Engineer: The target is a DUF2188 domain-containing protein from Rhodanobacter, possibly a single domain of it. The site spans several strands, nearby loops and part of a helix. The binder is an antibody Fv, numbered sequentially along each chain.

Target: MEIFYIPLNADAKHGWTIPIPRDGEKQFATRLEALAFARKLAQEESSIKRENNYLCVEGGDRRWRLFTADLMPVAE

Starting design: VH: QITLKESGPTLVKPTQTLTLTCTFSGFSLYTSPVGASWIRQPPGKALEWLASIYLGVLKFYNPSLKSRLTVTKDTSKNQVVLTMTNMDPVDTATYYCARINNTYLDYWGQGTLVTVSS VL: DIQMTQSPSSLSTSVGDRVTITCRASQDIDPRLAWYQQKPGKAPKLLIYDASKLQSGVASRFSGSGSGTDFTFTISSLQPEDVATYFCQQSYRDSWTFGQGTKLEIK

Co-folded model of the target and the binder:
Amino acid sequence: MEIFYIPLNADAKHGWTIPIPRDGEKQFATRLEALAFARKLAQEESSIKRENNYLCVEGGDRRWRLFTADLMPVAE
Amino acid sequence: QITLKESGPTLVKPTQTLTLTCTFSGFSLYTSPVGASWIRQPPGKALEWLASIYLGVLKFYNPSLKSRLTVTKDTSKNQVVLTMTNMDPVDTATYYCARINNTYLDYWGQGTLVTVSS
Amino acid sequence: DIQMTQSPSSLSTSVGDRVTITCRASQDIDPRLAWYQQKPGKAPKLLIYDASKLQSGVASRFSGSGSGTDFTFTISSLQPEDVATYFCQQSYRDSWTFGQGTKLEIK
């Protein structure tokens, strides 16, 4: 299981950093690009390993929420 | 200061249901991208992972015990609750709660010894 | 279920010696391996995460290495306060397992 964390704000030096399983990481200047890349990784890992992978996204209210790779909210 | 504390009964009879509560202080389970786990350790034996919960919604259970385990959040008190049904003397152990950061247990409670005996 | 085989089960050595403990996983878990120290009557303490990364506040004499299925924990120079049981733990997927532990003692 992988959880990709997408914070609201960029790191001043690195922007948004998305880890690549077993292959280092990639940095993005925009949150939207980082999210799109993380979603693609989550979908690929789900197909390869036959497991669920998630996006954990910080909203404007400073709350973190879980989404499936299809950007569906994980319900309570 | 981040602390976790287990609370619940210390003596349980066979077949009864155990309910344990983990109370978190110094951070919020809902505004931090962390989770909580329950782990037990029989006296003198290895650690055994029981269950994990992320953000109060995503839940995972030890497959050998999953029919007996339920992990939930208490939204009012920054707490996580473990329920374990049909207790048996072999379930006698120290029960820990721990915080998950990414996939690692970075803060642990002190543990609570639960004895299952007639 | 991923089996974690830890060796040795116990170890007795001298202050200042290099200590090596190994964990083998039944399948590739890289890099989802952690090492914990547990002193008697205490909760475990995280030392190493992601196989080789040192947790904040942990002494630099502790290190971890390995990949795939084979992982090693090292104490470069044993200190008296390092007497404890050491556990490896895999967190690869949604079912986590611990090694059986290595009890470390001083001669």
């Amino acid at each position: 299981m992988e959880i990709f964390y997408i914070p609201l704000n960029a790191d001043a030096k690195h922007g948004w950093t998305i880890p690549i399983p077993r292959d280092g990481e990639k940095q993005f200047a925009t949150r939207l690009e980082a999210l799109a890349f993380a979603r693609k990784l989550a979908q690929e890992e789900s197909s390869i390993k036959r497991e669920n992978n998630y996006l954990c996204v910080e909203g404007g209210d400073r709350r973190w929420r879980l989404f499936t790779a299809d950007l569906m909210p994980v319900a309570e | 200061q981040i602390t976790l504390k287990e609370s619940g009964p210390t003596l349980v009879k066979p077949t009864q249901t155990l309910t344990l509560t983990c109370t978190f202080s110094g951070f919020s389970l809902y505004t931090s991208p962390v989770g909580a786990s329950w782990i037990r350790q029989p006296p003198g034996k290895a650690l055994e992972w029981l269950a994990s919960i992320y953000l109060g919604v995503l839940k995972f259970y030890n497959p050998s015990l999953k029919s007996r385990l339920t992990v939930t959040k208490d939204t009012s008190k920054n707490q996580v609750v473990l329920t374990m049904t049909n207790m048996d003397p072999v379930d006698t152990a120290t029960y820990y709660c721990a915080r998950i950061n990414n996939t690692y247990l970075d803060y642990w409670g002190q543990g609570t010894l639960v004895t299952v005996s007639s | 279920d991923i089996q974690m085989t830890q060796s040795p089960s116990s170890l007795s050595t001298s202050v200042g010696d290099r200590v090596t403990i190994t964990c083998r996983a039944s399948q590739d878990i890289d890099p989802r391996l952690a090492w914990y120290q547990q002193k008697p009557g205490k909760a475990p303490k995280l030392l190493i995460y992601d196989a080789s990364k040192l947790q904040s506040g942990v002494a630099s004499r502790f290190s971890g290495s390995g990949s795939g299925t084979d992982f090693t924990f090292t104490i470069s120079s044993l200190q008296p306060e390092d007497v404890a049981t050491y556990f490896c733990q895999q967190s690869y997927r949604d079912s986590w397992t611990f090694g059986q532990g290595t009890k470390l003692e001083i001669k």

Analyst: Every structure and change in binding here is predicted by computation, not measured.

Engineer: What happens with VH L58V and F60D?

Analyst: The pair comes out behind in the prediction. VH Leu58 rests against target Tyr54 and Leu66, and VH Phe60 against target Met1. The variant has no reliable placement. A shorter side chain or a charge may suit this nonpolar patch poorly.

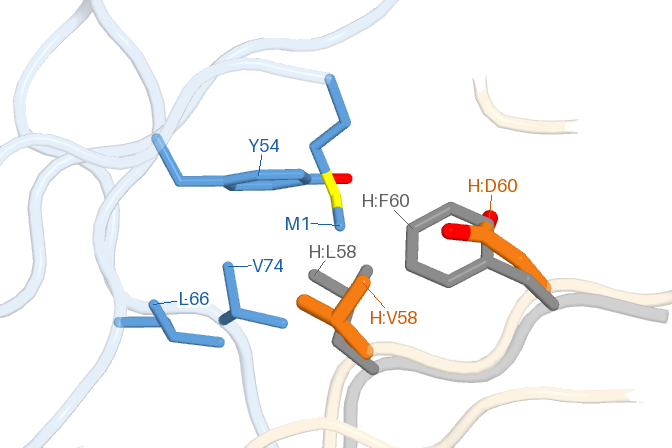
VH L58V and F60D, with old side chains gray, new ones orange, and target Met1, Tyr54, Leu66 and Val74 blue. Only one of the repeated predictions is pictured each time, with dashes for its possible hydrogen bonds; the description keeps to bonds found in a majority of the models.

Engineer: And VH Y30F with T31D?

Analyst: The predicted effect is strongly positive, and this becomes the parent sequence. VH Tyr30 grazes target Arg63, whereas Phe30 has no steady partner. VH Thr31 brushes target Arg62, Arg63 and Trp64, and Asp31 only Trp64. Elsewhere, VL Tyr92 and Asp94 gain backbone hydrogen bonds to target Lys49 and Glu51, respectively, though Asp94 now sits near a like charge. VH Asp31 might complement the target's arginines at a distance, but neither mutation is isolated.

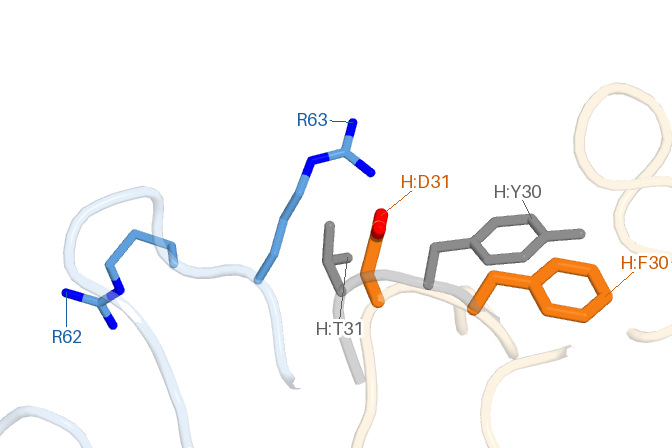
VH Y30F and T31D with target Arg62 and Arg63.

Engineer: What about VL R32I?

Analyst: It falls far behind in the prediction. VL Arg32 forms a salt bridge with target Glu2, which isoleucine cannot do, and the variant is not placed with confidence. That charge pair probably anchors VL.

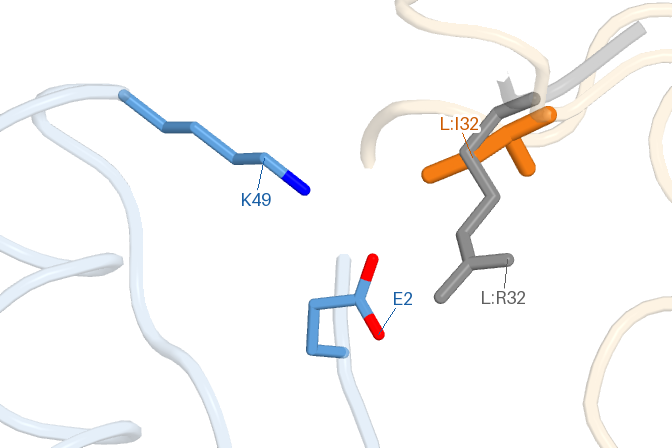
VL R32I with target Glu2 and Lys49.

Engineer: How does VH P33E fare?

Analyst: The predicted effect is strongly negative. VH Pro33 lies against target Tyr5 and Trp64, while glutamate yields no dependable complex. Those aromatics likely prefer a compact nonpolar ring to a flexible acid.

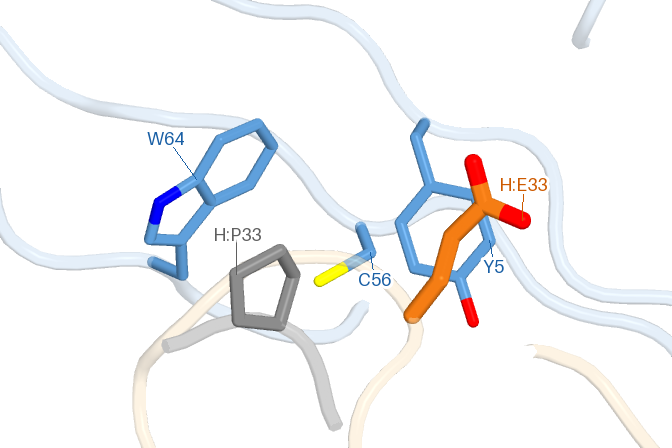
VH P33E overlaid on the parent's pose, with target Tyr5, Cys56 and Trp64.

Engineer: And VH S32I with P33S?

Analyst: This round also comes out far behind in the prediction. VH Ser32 only skims target Trp64, while VH Pro33 supplies the aromatic packing. The new contacts are uncertain. Losing proline is a plausible cause, though the bulkier isoleucine could contribute.

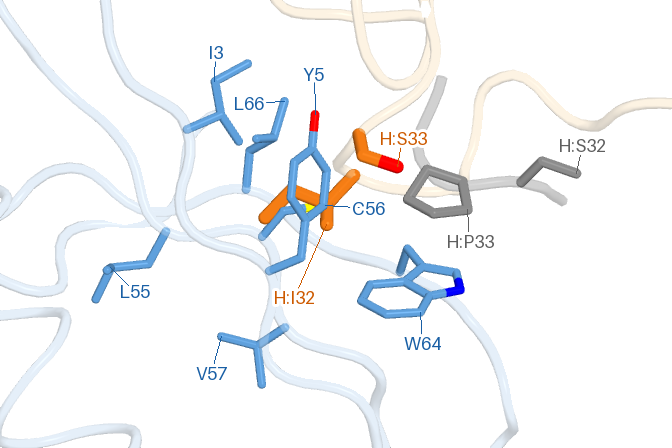
VH S32I and P33S overlaid on the parent's pose, with target residues including Tyr5 and Trp64.

Engineer: What does VH F60N do?

Analyst: It comes out ahead in the prediction and is carried forward. VH Phe60 contacts target Met1 and Tyr54, whereas Asn60 hardly reaches Met1. Meanwhile, VH Tyr54 gains packing against target Tyr5 and Leu66, and VH Leu55 against target Cys56. A smaller, neutral residue may let CDR-H2 settle onto the strands.

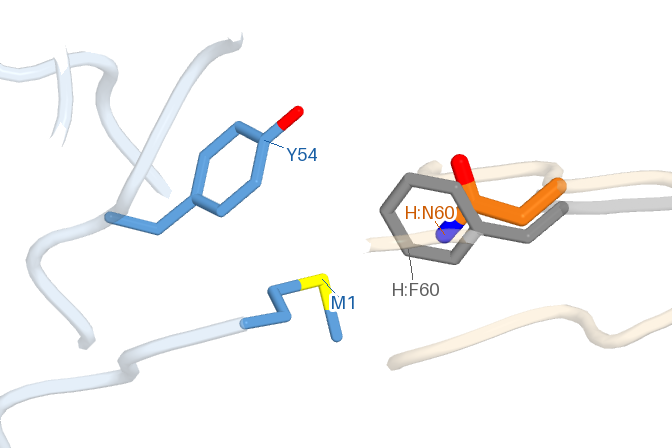
VH F60N with target Met1 and Tyr54.

Engineer: What about VH Y54F with L58F?

Analyst: The predicted effect is large and negative. VH Tyr54 lies on target Ile3, Tyr5 and Leu66 and hydrogen-bonds to Tyr5. VH Leu58 fits against target Met1, Tyr54 and Leu66. No trustworthy arrangement emerges for the variant, so the missing hydroxyl, crowding at position 58, or both could be responsible.

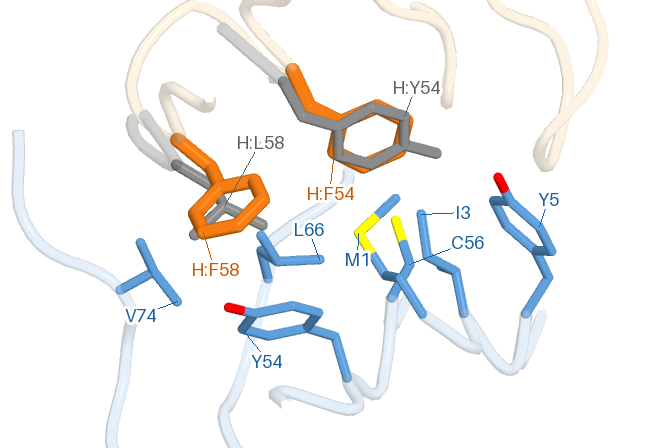
VH Y54F and L58F with target residues including Ile3, Tyr5, Tyr54 and Leu66.

Engineer: And VH N102L with VL R93N?

Analyst: The prediction puts them far behind. VH residue 102 touches target Tyr5 either way. VL Arg93 has a salt bridge to target Glu51 and a hydrogen bond to the backbone of target Lys49. Asn93 trades these for a backbone bond to target Met1, and other contacts shift, with VH Leu55 leaving target Cys56. The lost arginine contacts may matter most, but the mutations are not separated.

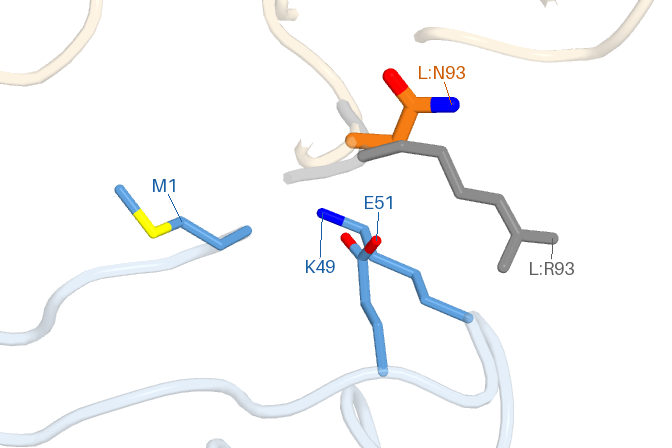
VL R93N with target Met1, Lys49 and Glu51.

Engineer: How about VH P33S with L55W?

Analyst: Their predicted effect is strongly negative. VH Leu55 nestles against target Cys56, Trp64, Arg65 and Leu66, beside the patch under VH Pro33. The variant's placement is unreliable. Tryptophan may be too large, though losing proline could be enough.

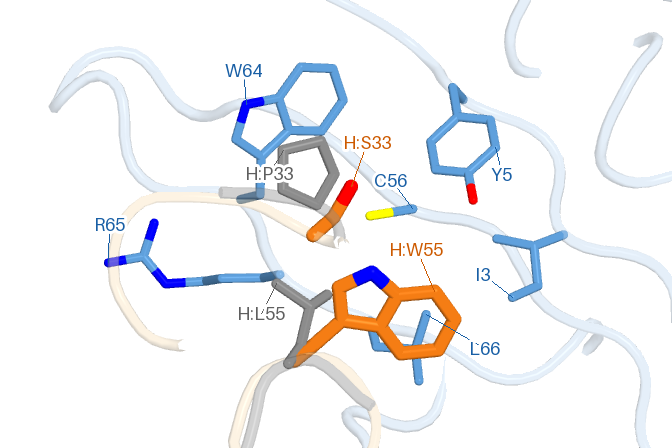
VH P33S and L55W overlaid on the parent's pose, with target residues including Tyr5, Trp64 and Leu66.

Engineer: What happens with VL D30E and Y92T?

Analyst: They come out behind in the prediction. VL Glu30 still touches target Arg22 but lacks Asp30's backbone hydrogen bond to it. VL Thr92 keeps the backbone bonds to target Met1 and Lys49, replacing tyrosine's packing on Lys49 with a hydrogen bond. VL Arg93 also loses its salt bridge to target Glu51. No single loss clearly explains the result.

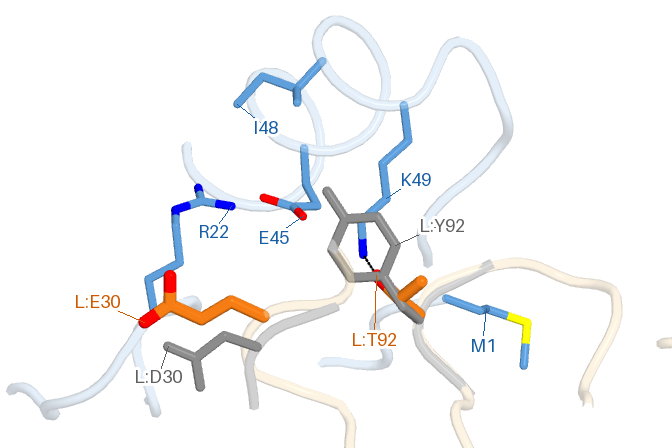
VL D30E and Y92T with target residues including Met1, Arg22 and Lys49.

Engineer: And VL D28W with Y92K?

Analyst: This round lands far behind in the prediction. VL Trp28 leans on target Arg22, which Asp28 only grazes. VL Lys92 keeps the backbone bond to target Met1, loses tyrosine's contacts with target Lys49, and brings a positive charge near Arg22. Repulsion is plausible, though tryptophan may share responsibility.

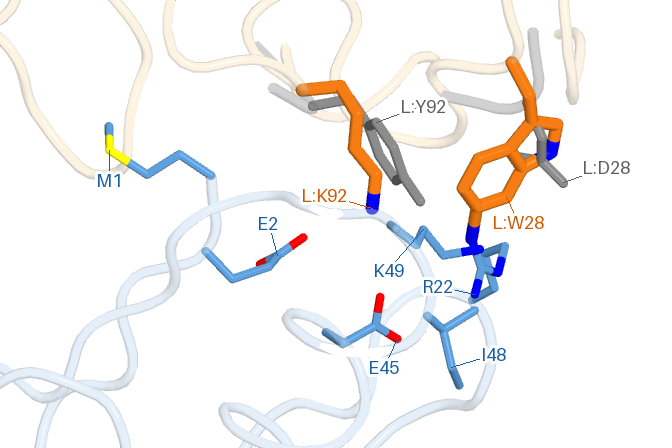
VL D28W and Y92K with target residues including Met1, Arg22 and Lys49.

Engineer: What about VH F30Y with VL D94S?

Analyst: The predicted effect is positive, and both enter the parent sequence. VH Tyr30 rests on target Arg63, where Phe30 has no stable contact. VL Ser94 keeps Asp94's backbone bond to target Glu51, adds another hydrogen bond to it, and touches target Met1. VH Tyr54 shifts from target Tyr5 and Leu66 toward Met1. Removing an acid beside Glu51 likely helps, but the credit cannot be divided.

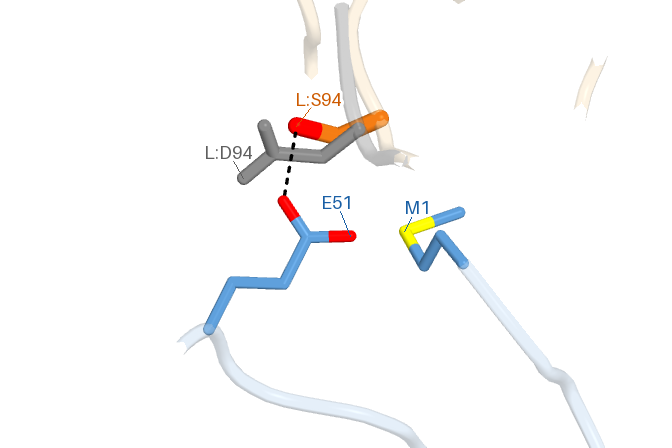
VL D94S with target Met1 and Glu51.

Engineer: And VL S94H?

Analyst: The prediction is about level, so serine stays. Histidine likewise touches target Met1 and hydrogen-bonds to target Glu51, suggesting that polarity without negative charge matters more than size.

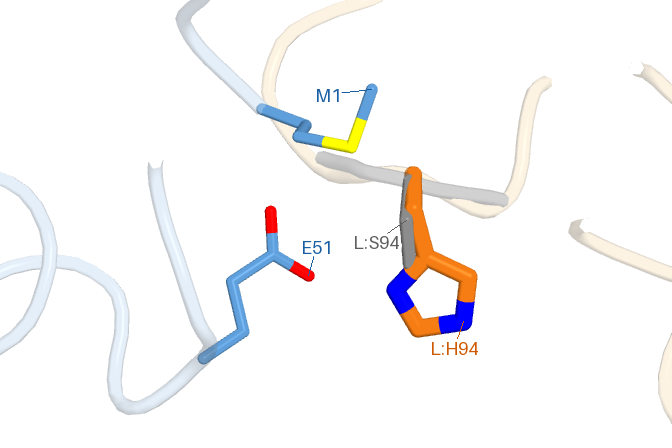
VL S94H with target Met1 and Glu51.

Engineer: What does VL Y92N do?

Analyst: The predicted effect is roughly neutral, and tyrosine remains. VL Asn92 preserves the backbone bonds to target Met1 and Lys49 and swaps packing against Lys49 for a hydrogen bond, while VL Arg93 comes near that lysine's like charge. The ring appears dispensable.

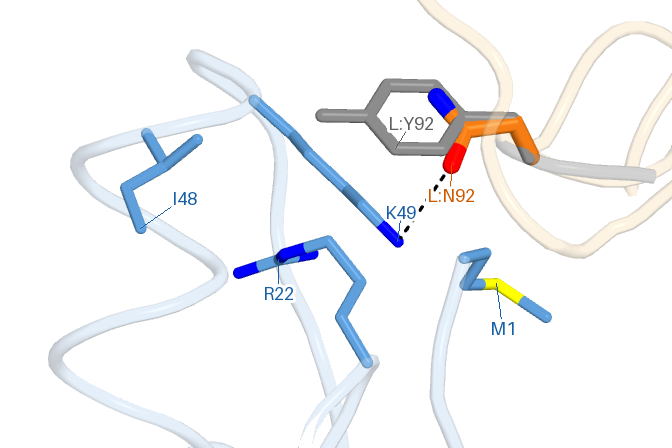
VL Y92N with target Met1, Arg22, Ile48 and Lys49.

Engineer: How does VH L58M fare?

Analyst: It comes out behind in the prediction, so leucine stays. Both side chains touch target Met1, Tyr54 and Leu66, and VL Ser91 gains a backbone bond to Met1. The contacts do not explain the decline.

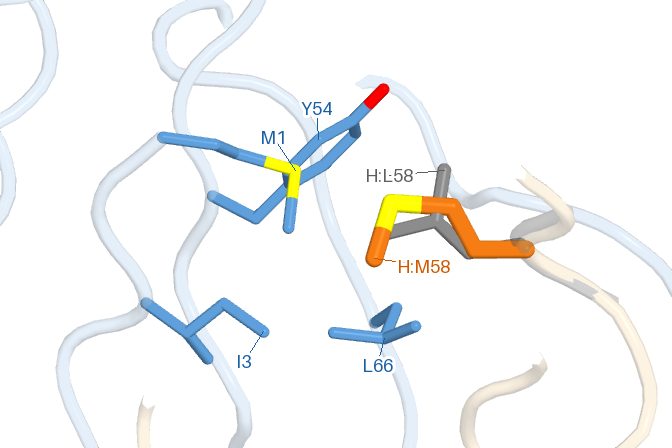
VH L58M with target Met1, Ile3, Tyr54 and Leu66.

Engineer: Which design ranks highest overall?

Analyst: The one differing from the start by VH T31D, VH F60N and VL D94S. It comes out far ahead of the start in the prediction, with a confidently modelled interface.

Its sequence: VH: QITLKESGPTLVKPTQTLTLTCTFSGFSLYDSPVGASWIRQPPGKALEWLASIYLGVLKNYNPSLKSRLTVTKDTSKNQVVLTMTNMDPVDTATYYCARINNTYLDYWGQGTLVTVSS VL: DIQMTQSPSSLSTSVGDRVTITCRASQDIDPRLAWYQQKPGKAPKLLIYDASKLQSGVASRFSGSGSGTDFTFTISSLQPEDVATYFCQQSYRSSWTFGQGTKLEIK

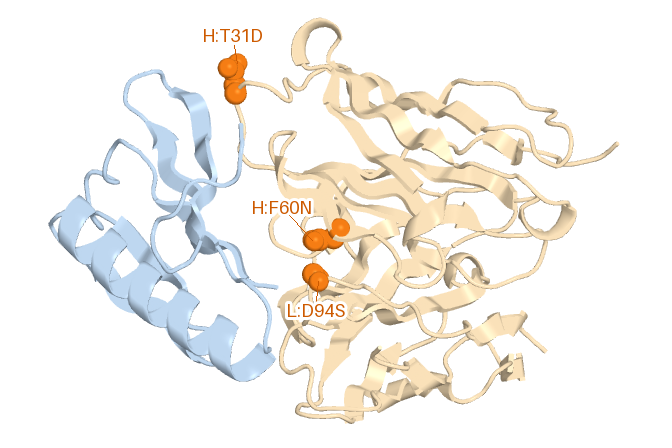
The final complex, with the target pale blue, the binder pale orange, and side chains differing from the start as orange spheres.

Engineer: What does this target want from a binder?

Analyst: The predictions favor closely fitted nonpolar packing from VH: Pro33 on target Tyr5 and Trp64, and leucine at 58, where even methionine falls behind. VH Tyr54, Leu55 and Val57 extend that surface, though none is varied alone. At VH 60, asparagine is favored over phenylalanine, and the best design carries Asp31 near the target's arginines.

On VL, they favor polar partners: Arg32 for target Glu2, probably Arg93 beside target Lys49 and Glu51, tyrosine or asparagine at 92 with its backbone bonds intact, and serine or histidine at 94.

They argue against replacing VH Pro33 or VL Arg32. Paired mutations also caution, less firmly, against aromatic bulk at VH 55 or 58, a positive charge at VL 92, and an acid at VL 94.